Editing a minibinder against a response regulator receiver

The starting design was a helical minibinder of 93 residues, lying against a largely hydrophobic, helical surface of its target, a response regulator receiver from Gammaproteobacteria.

Target sequence, possibly one domain of the protein: MLEKMFEQAQNAYKPMNELLNLNTKVFEEMAEKQKTLVTEMMNDGMAFAKELGSQKDFSGVYQAQKSYMEGLQDKLVSASTDFYEMFTSTQEKAGEVIKSAATV

Starting binder sequence: SSSIPSVFEILQNFLQGLAGGVPYSPSEIKKISEKFLIAFLEEYKEFISPGKKDPYEEALEEAYEELEEEEDEEEAEEILDELFDAIFDILAN

Backbone model:
Amino acid sequence: MLEKMFEQAQNAYKPMNELLNLNTKVFEEMAEKQKTLVTEMMNDGMAFAKELGSQKDFSGVYQAQKSYMEGLQDKLVSASTDFYEMFTSTQEKAGEVIKSAATV
Amino acid sequence: SSSIPSVFEILQNFLQGLAGGVPYSPSEIKKISEKFLIAFLEEYKEFISPGKKDPYEEALEEAYEELEEEEDEEEAEEILDELFDAIFDILAN
């Protein structure tokens, strides 16, 4: 009697546990991608700041600023794409979990 | 509104916007990158302008305030051009 009730309770919470695991995994991947993005942007920024502080030619510094901006935009686009694909994949998996629970 | 957000705050806002499920447009990416540039210049002010922090910081804050309210990409580019002109004048001794 109690064993059957416990089993039924676990089956009712199974899809919730799967969704919690997906959410945890997404947070872990986001944290890693954020760390990578910050590291790359900081390294590029430090190289740019070094160039700016040693400036002797207005034209050269202007070109360096434009180049840094392009690199920064490229990194933001790449991060946006990666995060969007991760979010879309997670929603697809979550949808399958919910769909499976509804079909009993 | 008169202080420049940290690089960390800008990145957190960027990542939080991605959680909304709508990708950023190229125009939005450009605006975020422009705000990041100004925040980065503020964060490294001691390295870039060691003897002239007050006028350097004032130029950055003015540019950031103008950029925050500007929606046109050409006007935003002019704001940055004027900022870098001011920075060069400050650094040129």
């Amino acid at each position: 009697m109690l064993e059957k009730m416990f089993e039924q309770a676990q089956n009712a919470y199974k899809p919730m546990n799967e969704l919690l695991n997906l959410n945890t995994k997404v947070f872990e991947e986001m944290a890693e991608k954020q760390k990578t993005l910050v590291t790359e942007m900081m390294n590029d920024g430090m190289a740019f700041a070094k160039e700016l502080g040693s400036q002797k030619d207005f034209s050269g510094v202007y070109q360096a600023q434009k180049s840094y901006m392009e690199g920064l935009q490229d990194k933001l686009v790449s991060a946006s794409t990666d995060f969007y694909e991760m979010f879309t994949s997670t929603q697809e998996k979550a949808g399958e979990v919910i769909k499976s629970a509804a079909t009993v | 509104s008169s202080s420049i957000p940290s690089v960390f705050e800008i990145l957190q806002n960027f990542l939080q916007g991605l959680a909304g499920g709508v990708p950023y447009s190229p125009s939005e990416i450009k605006k975020i990158s422009e705000k990041f540039l100004i925040a980065f210049l503020e964060e490294y002010k001691e390295f870039i302008s060691p003897g002239k922090k007050d006028p350097y910081e004032e130029a950055l804050e003015e540019a950031y305030e103008e950029l925050e309210e500007e929606e046109d990409e050409e006007e935003a580019e002019e704001i940055l051009d004027e900022l870098f002109d001011a920075i060069f004048d400050i650094l040129a001794n």

All structures and outcomes here came from a structure prediction model, and real binding may differ.

Binder helix 2 ran through the middle of the site, from I29 beside target L76 and V77 to I48 beside target A49 and L52. Helix 1 set L11, F14, L15 and L18 against a patch that included target V38, M41, L76 and F83. Helix 4 brought F84 and F88 to target F48, L52, F58 and V61, while its D81 formed a salt bridge with target K66. Each variant was made from, and compared with, the best design so far, called the template.

The first variant changed E to R at position 34, where the helix 2 glutamate had rested on target M69. The edit was predicted to weaken binding and was dropped. The binder could no longer be placed reliably. Reversing the charge may have been unfavorable near target K66, although the contact with methionine does not itself explain the result.

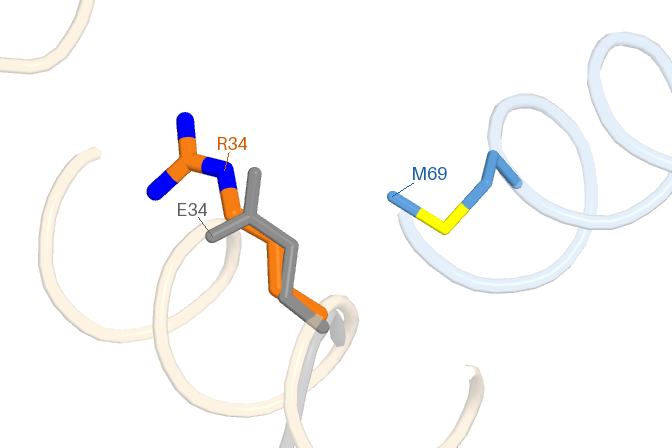
E to R at binder position 34 beside target M69, with the old side chain gray, the new one orange and target residues blue. Throughout, dashed lines are the polar contacts of just the one model drawn; the description keeps to bonds found in a majority of the models.

The next variant combined L to K at position 37, F to M at position 40 and F to E at position 84. Binder L37 had touched target F48, Y68 and M69, F40 had covered target M42 and G45, and F84 had met target F48, L52 and Q65. Predicted binding was greatly reduced, and no dependable pose emerged. Placing two charges around target F48 probably cost too much in lost hydration, but no edit was isolated.

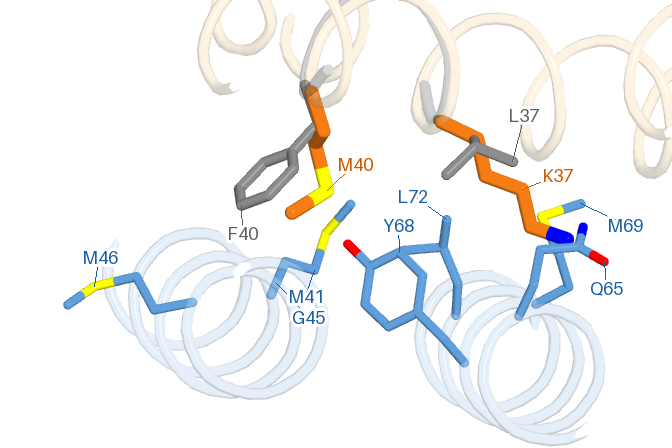
F to M at position 40 and L to K at position 37, laid onto the template pose near target M41, G45, Y68 and M69.

Another changed L to P at position 15, P to V at position 23 and F to S at position 40. The leucine had contacted target Q34 and F83, the loop proline had grazed target Y84, and the phenylalanine had lain over target M42 and G45. This variant was far inferior by the score, with its position on the target unresolved. Proline could have disrupted helix 1, and serine would have removed most of the nonpolar surface at position 40.

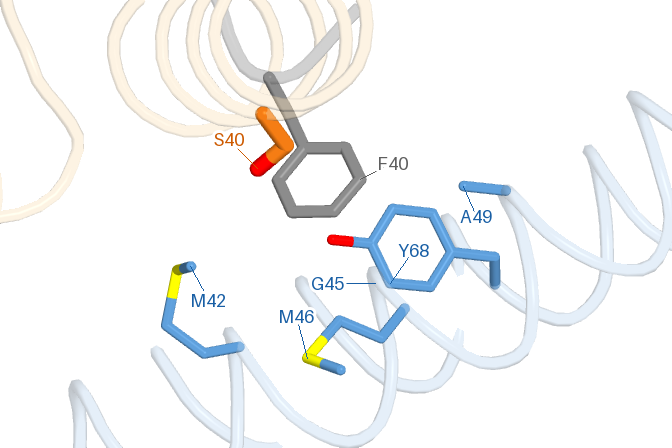
F to S at position 40, laid onto the template pose near target M42, G45 and Y68.

Still on the starting design, F to I at position 40 alone replaced the ring over target M42 and G45. This was predicted to strengthen binding greatly, and the variant became the template. Isoleucine kept both contacts, while binder Y44 gained target A49 and binder I87 gained target L52. A more compact hydrophobic side chain may have let the helices settle closer over the glycine.

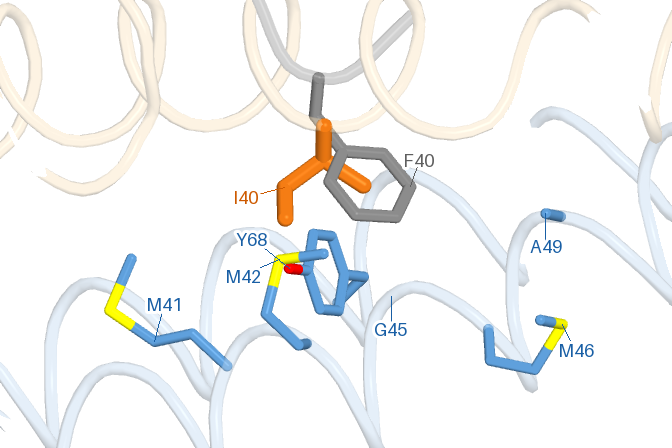
F to I at position 40 among target M41, M42, G45, M46, A49 and Y68.

On that template came L to F at position 91, a helix 4 residue that had only brushed target L52. The edit was expected to hurt and was not kept. The ring reached target L52 and Q55, but binder I87 lost its contact with L52, suggesting that the added bulk displaced useful packing.

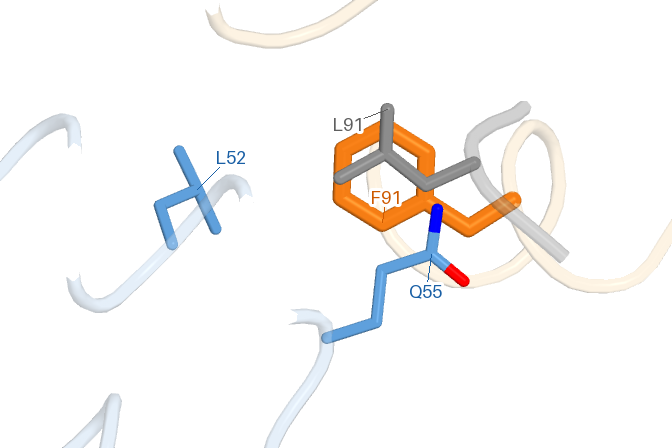
L to F at position 91 beside target L52 and Q55.

The following variant carried L to N at position 15, L to Y at position 18 and I to F at position 48. On the target, the first leucine had touched Q34, the second S80 and F83, and the isoleucine A49 and L52. Together the edits were predicted to be very harmful. No clear docking remained to inspect. Asparagine, polar and a poor helix former, was a plausible cause, though either ring could have contributed.

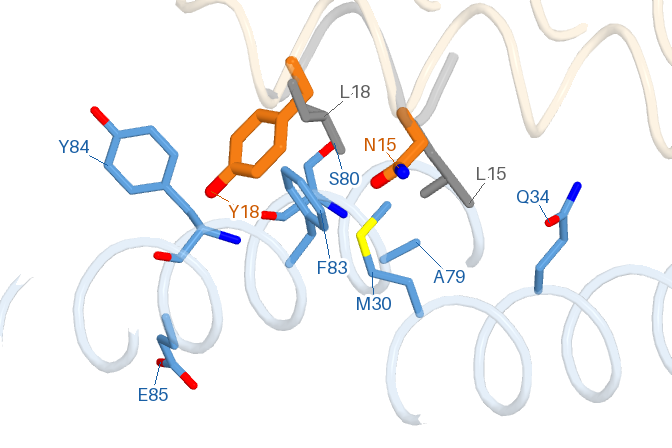
L to Y at position 18 and L to N at position 15, laid onto the template pose near target Q34, S80 and F83.

Next was I to Q at position 40, where isoleucine had sat against target M42 and G45. Predicted binding was sharply reduced. Glutamine only skimmed target G45 and Y68. Binder S33 gained a hydrogen bond to target Q73, but binder K30 and L37 lost contact with target Q73 and Q65, respectively. The patch apparently needed nonpolar cover and offered an amide little in return for shedding its water.

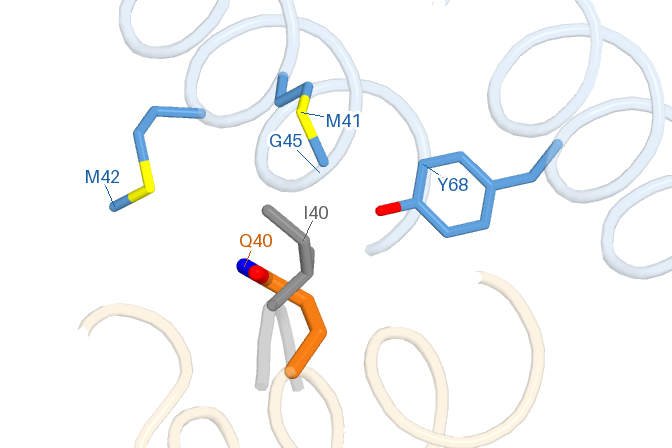
I to Q at position 40 with target M41, M42, G45 and Y68.

F to P at position 8, L to D at position 37 and F to A at position 47 were then made together. Binder F8 had met target Q34, L37 had nestled among target F48, Q65, Y68 and M69, and F47 had lain along target A49 and K50. The combination was expected to hurt badly, and it gave no trustworthy pose. A helix-breaking proline, a carboxylate among aromatic rings and a lost phenyl group were all possible causes.

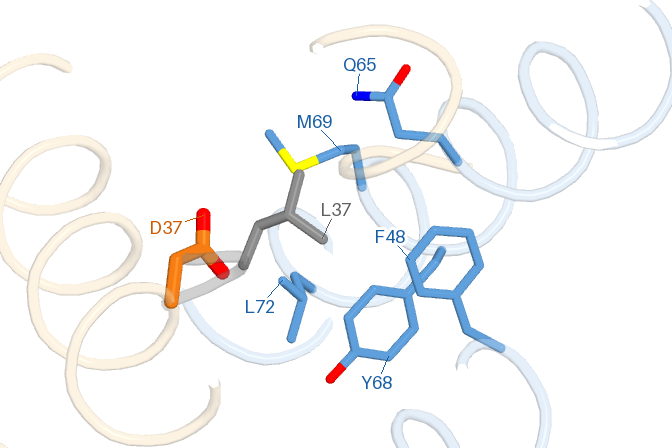
L to D at position 37, laid onto the template pose among target F48, Q65, Y68 and M69.

S to W at position 33 enlarged a small helix 2 residue that had touched target L72. By the score, the variant was far inferior. The binder adopted a different pose, with the tryptophan against target V26, F27, M30, F87 and T90. Most likely the indole did not fit the original site, and its new contacts did not make up for the move.

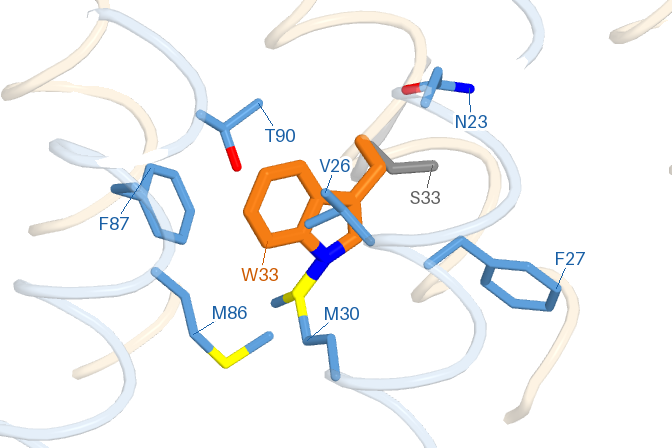
S to W at position 33, with the old binder laid onto the new pose near target V26, F27, M30, F87 and T90.

Another variant joined Y to M at position 44, E to R at position 77 and F to V at position 88. The tyrosine had hydrogen bonded to the backbone of target M42 and covered target M42, G45, M46 and A49. The glutamate had no consistent partner, and the phenylalanine had met target F58 and V61. These edits were predicted to weaken binding severely, leaving the placement uncertain. Losing aromatic rings from two helices was a likely reason, though the charge reversal could not be excluded.

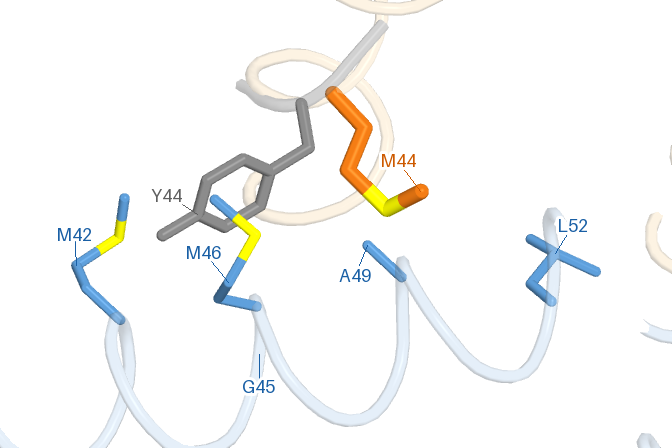
Y to M at position 44, laid onto the template pose near target M42, G45, M46 and A49.

L to D at position 41 altered a residue in only glancing contact with target F48 and L52. It was predicted to be very harmful, and no settled complex resulted. Such light contact hardly explains the loss. The leucine may have supported the binder's own core, or aspartate may have brought charge too close to a hydrophobic patch.

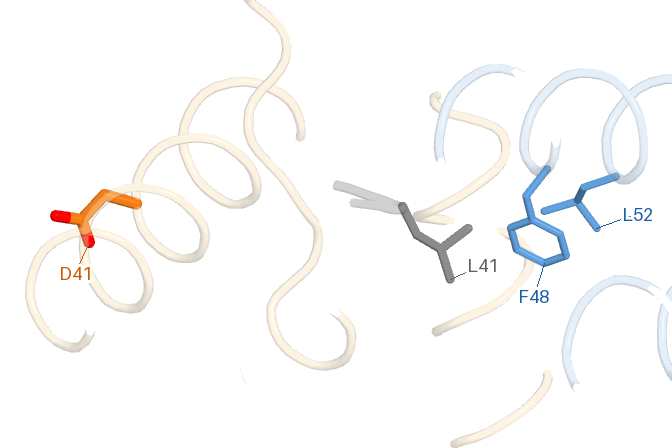
L to D at position 41, laid onto the template pose beside target F48 and L52.

Then came F to L at position 14, L to F at position 18 and I to L at position 48. Binder F14 had touched target L76, L18 target S80 and F83, and I48 target A49 and L52. Predicted binding was improved, and all three edits joined I40 in the template. L14 now reached target M41 as well, F18 added target L37 and A79, and L48 kept the same partners. Binder L11, L15 and Y24 gained target M42, V38 and S80, respectively, while helix 2 gave up some contacts. Helix 1 may have seated better with its ring moved one turn along, though this variant could not apportion credit.

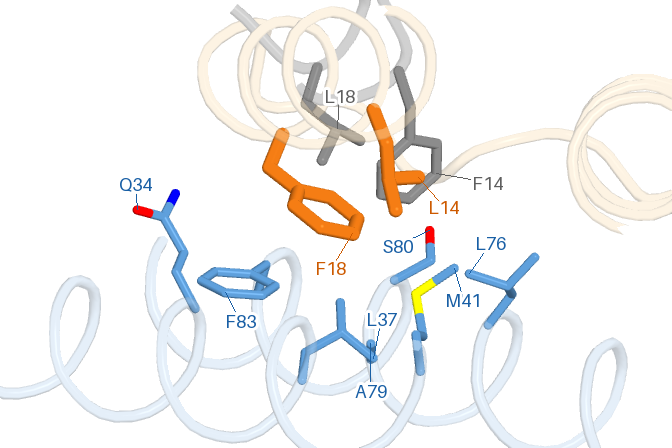
L to F at position 18 and F to L at position 14, with the old binder laid onto the new pose near target L37, M41, L76 and F83.

The next variant made L to F at position 14, F to L at position 18 and Y to W at position 44. The leucine had bridged target M41 and L76, the phenylalanine had met target L37, A79, S80 and F83, and the tyrosine target M46 and A49. The set was expected to hurt greatly. The pose shifted, none of the new residues held a steady contact, and binder L11 and L15 lost packing. Because the two restored residues had been tolerated earlier, tryptophan was the main suspect, although it was not tested alone.

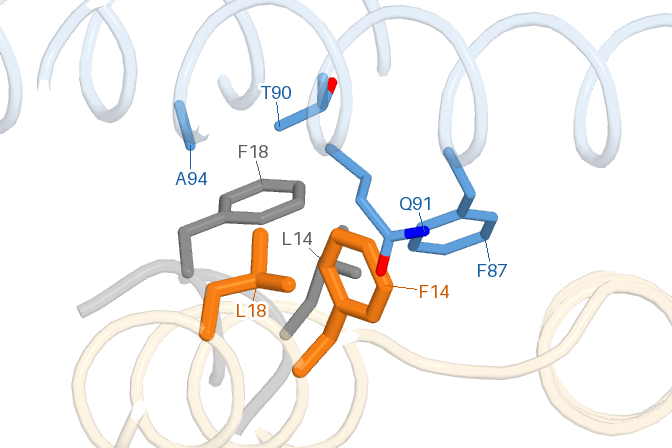
F to L at position 18 and L to F at position 14, with the old binder laid onto the new pose near target F87, T90, Q91 and A94.

F to L at position 18 was also made by itself, removing the ring from target L37, A79, S80 and F83. Predicted binding was reduced, so F18 stayed. Leucine kept the other partners but missed target L37. Binder F36 gained target M42, while binder Y44, F47 and L48 lost target M46, K50 and L52, respectively. The ring therefore seemed useful in its own right, probably because it spanned two target helices.

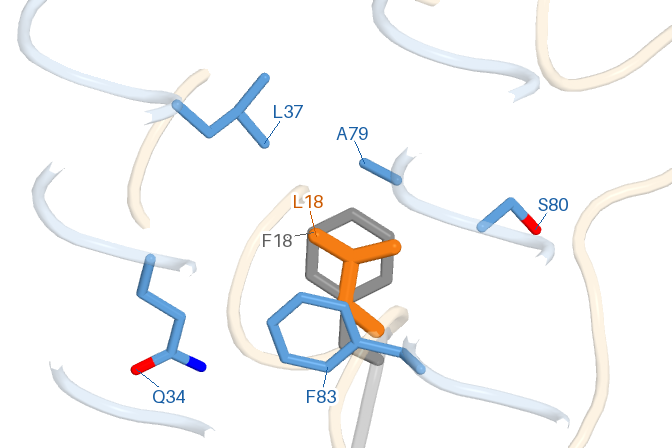
F to L at position 18 with target Q34, L37, A79, S80 and F83.

Y to V at position 44 replaced the ring lying on target M46 and A49. This variant was far inferior to the template by the score, and had no well-defined pose. Valine was probably too short to cover that shallow surface, and its branching next to the backbone is also unfavorable in a helix.

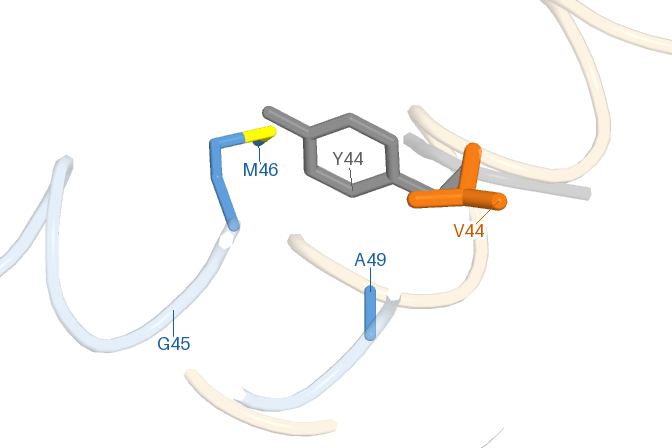
Y to V at position 44 beside target G45, M46 and A49.

F to P at position 18 changed the residue spanning target L37, A79, S80 and F83. It was predicted to weaken binding greatly. Proline made no lasting contact, and distant binder F88 lost target K56. The edit probably distorted helix 1 as well as removing the ring.

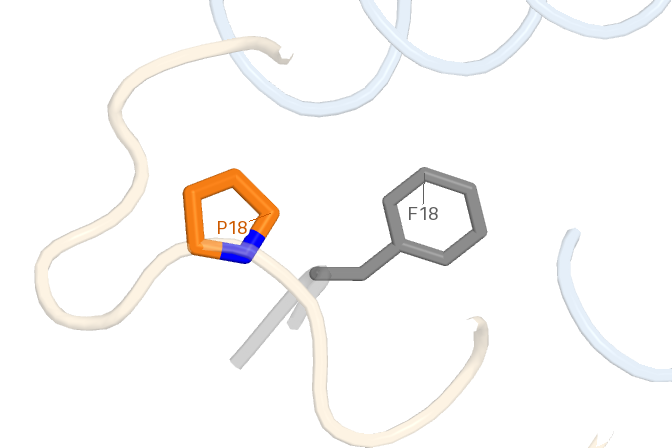
F to P at position 18, with the old binder laid onto the new pose and no target residue near enough to draw.

The best design overall carried F to L at position 14, L to F at position 18, F to I at position 40 and I to L at position 48. It was far superior to the start by the score, and its interface was predicted with confidence.

Final binder sequence: SSSIPSVFEILQNLLQGFAGGVPYSPSEIKKISEKFLIAILEEYKEFLSPGKKDPYEEALEEAYEELEEEEDEEEAEEILDELFDAIFDILAN

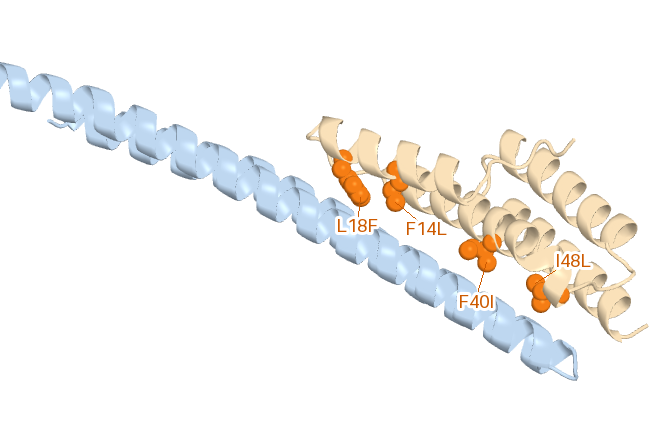
The final complex, with the target pale blue, the binder pale orange and side chains that differ from the start as orange spheres.

For this target, the predictions favored a continuous hydrophobic face with carefully sized side chains. The clearest preferences were compact, nonpolar isoleucine at binder position 40 over target G45, phenylalanine at 18 between target L37 and F83, and tyrosine at 44 on target M46 and A49. They also favored keeping a small residue at 33, glutamate at 34 and leucines at 41 and 91. Binder L11, L14, L15, I29, F36, L37, L48, F84 and F88 filled out the modelled face, with E77 and D81 pairing with target K66, though none of these was tested alone. The predictions argued against polar or charged residues in the hydrophobic face, proline within helices, and extra bulk that gained local contacts at the expense of the overall fit.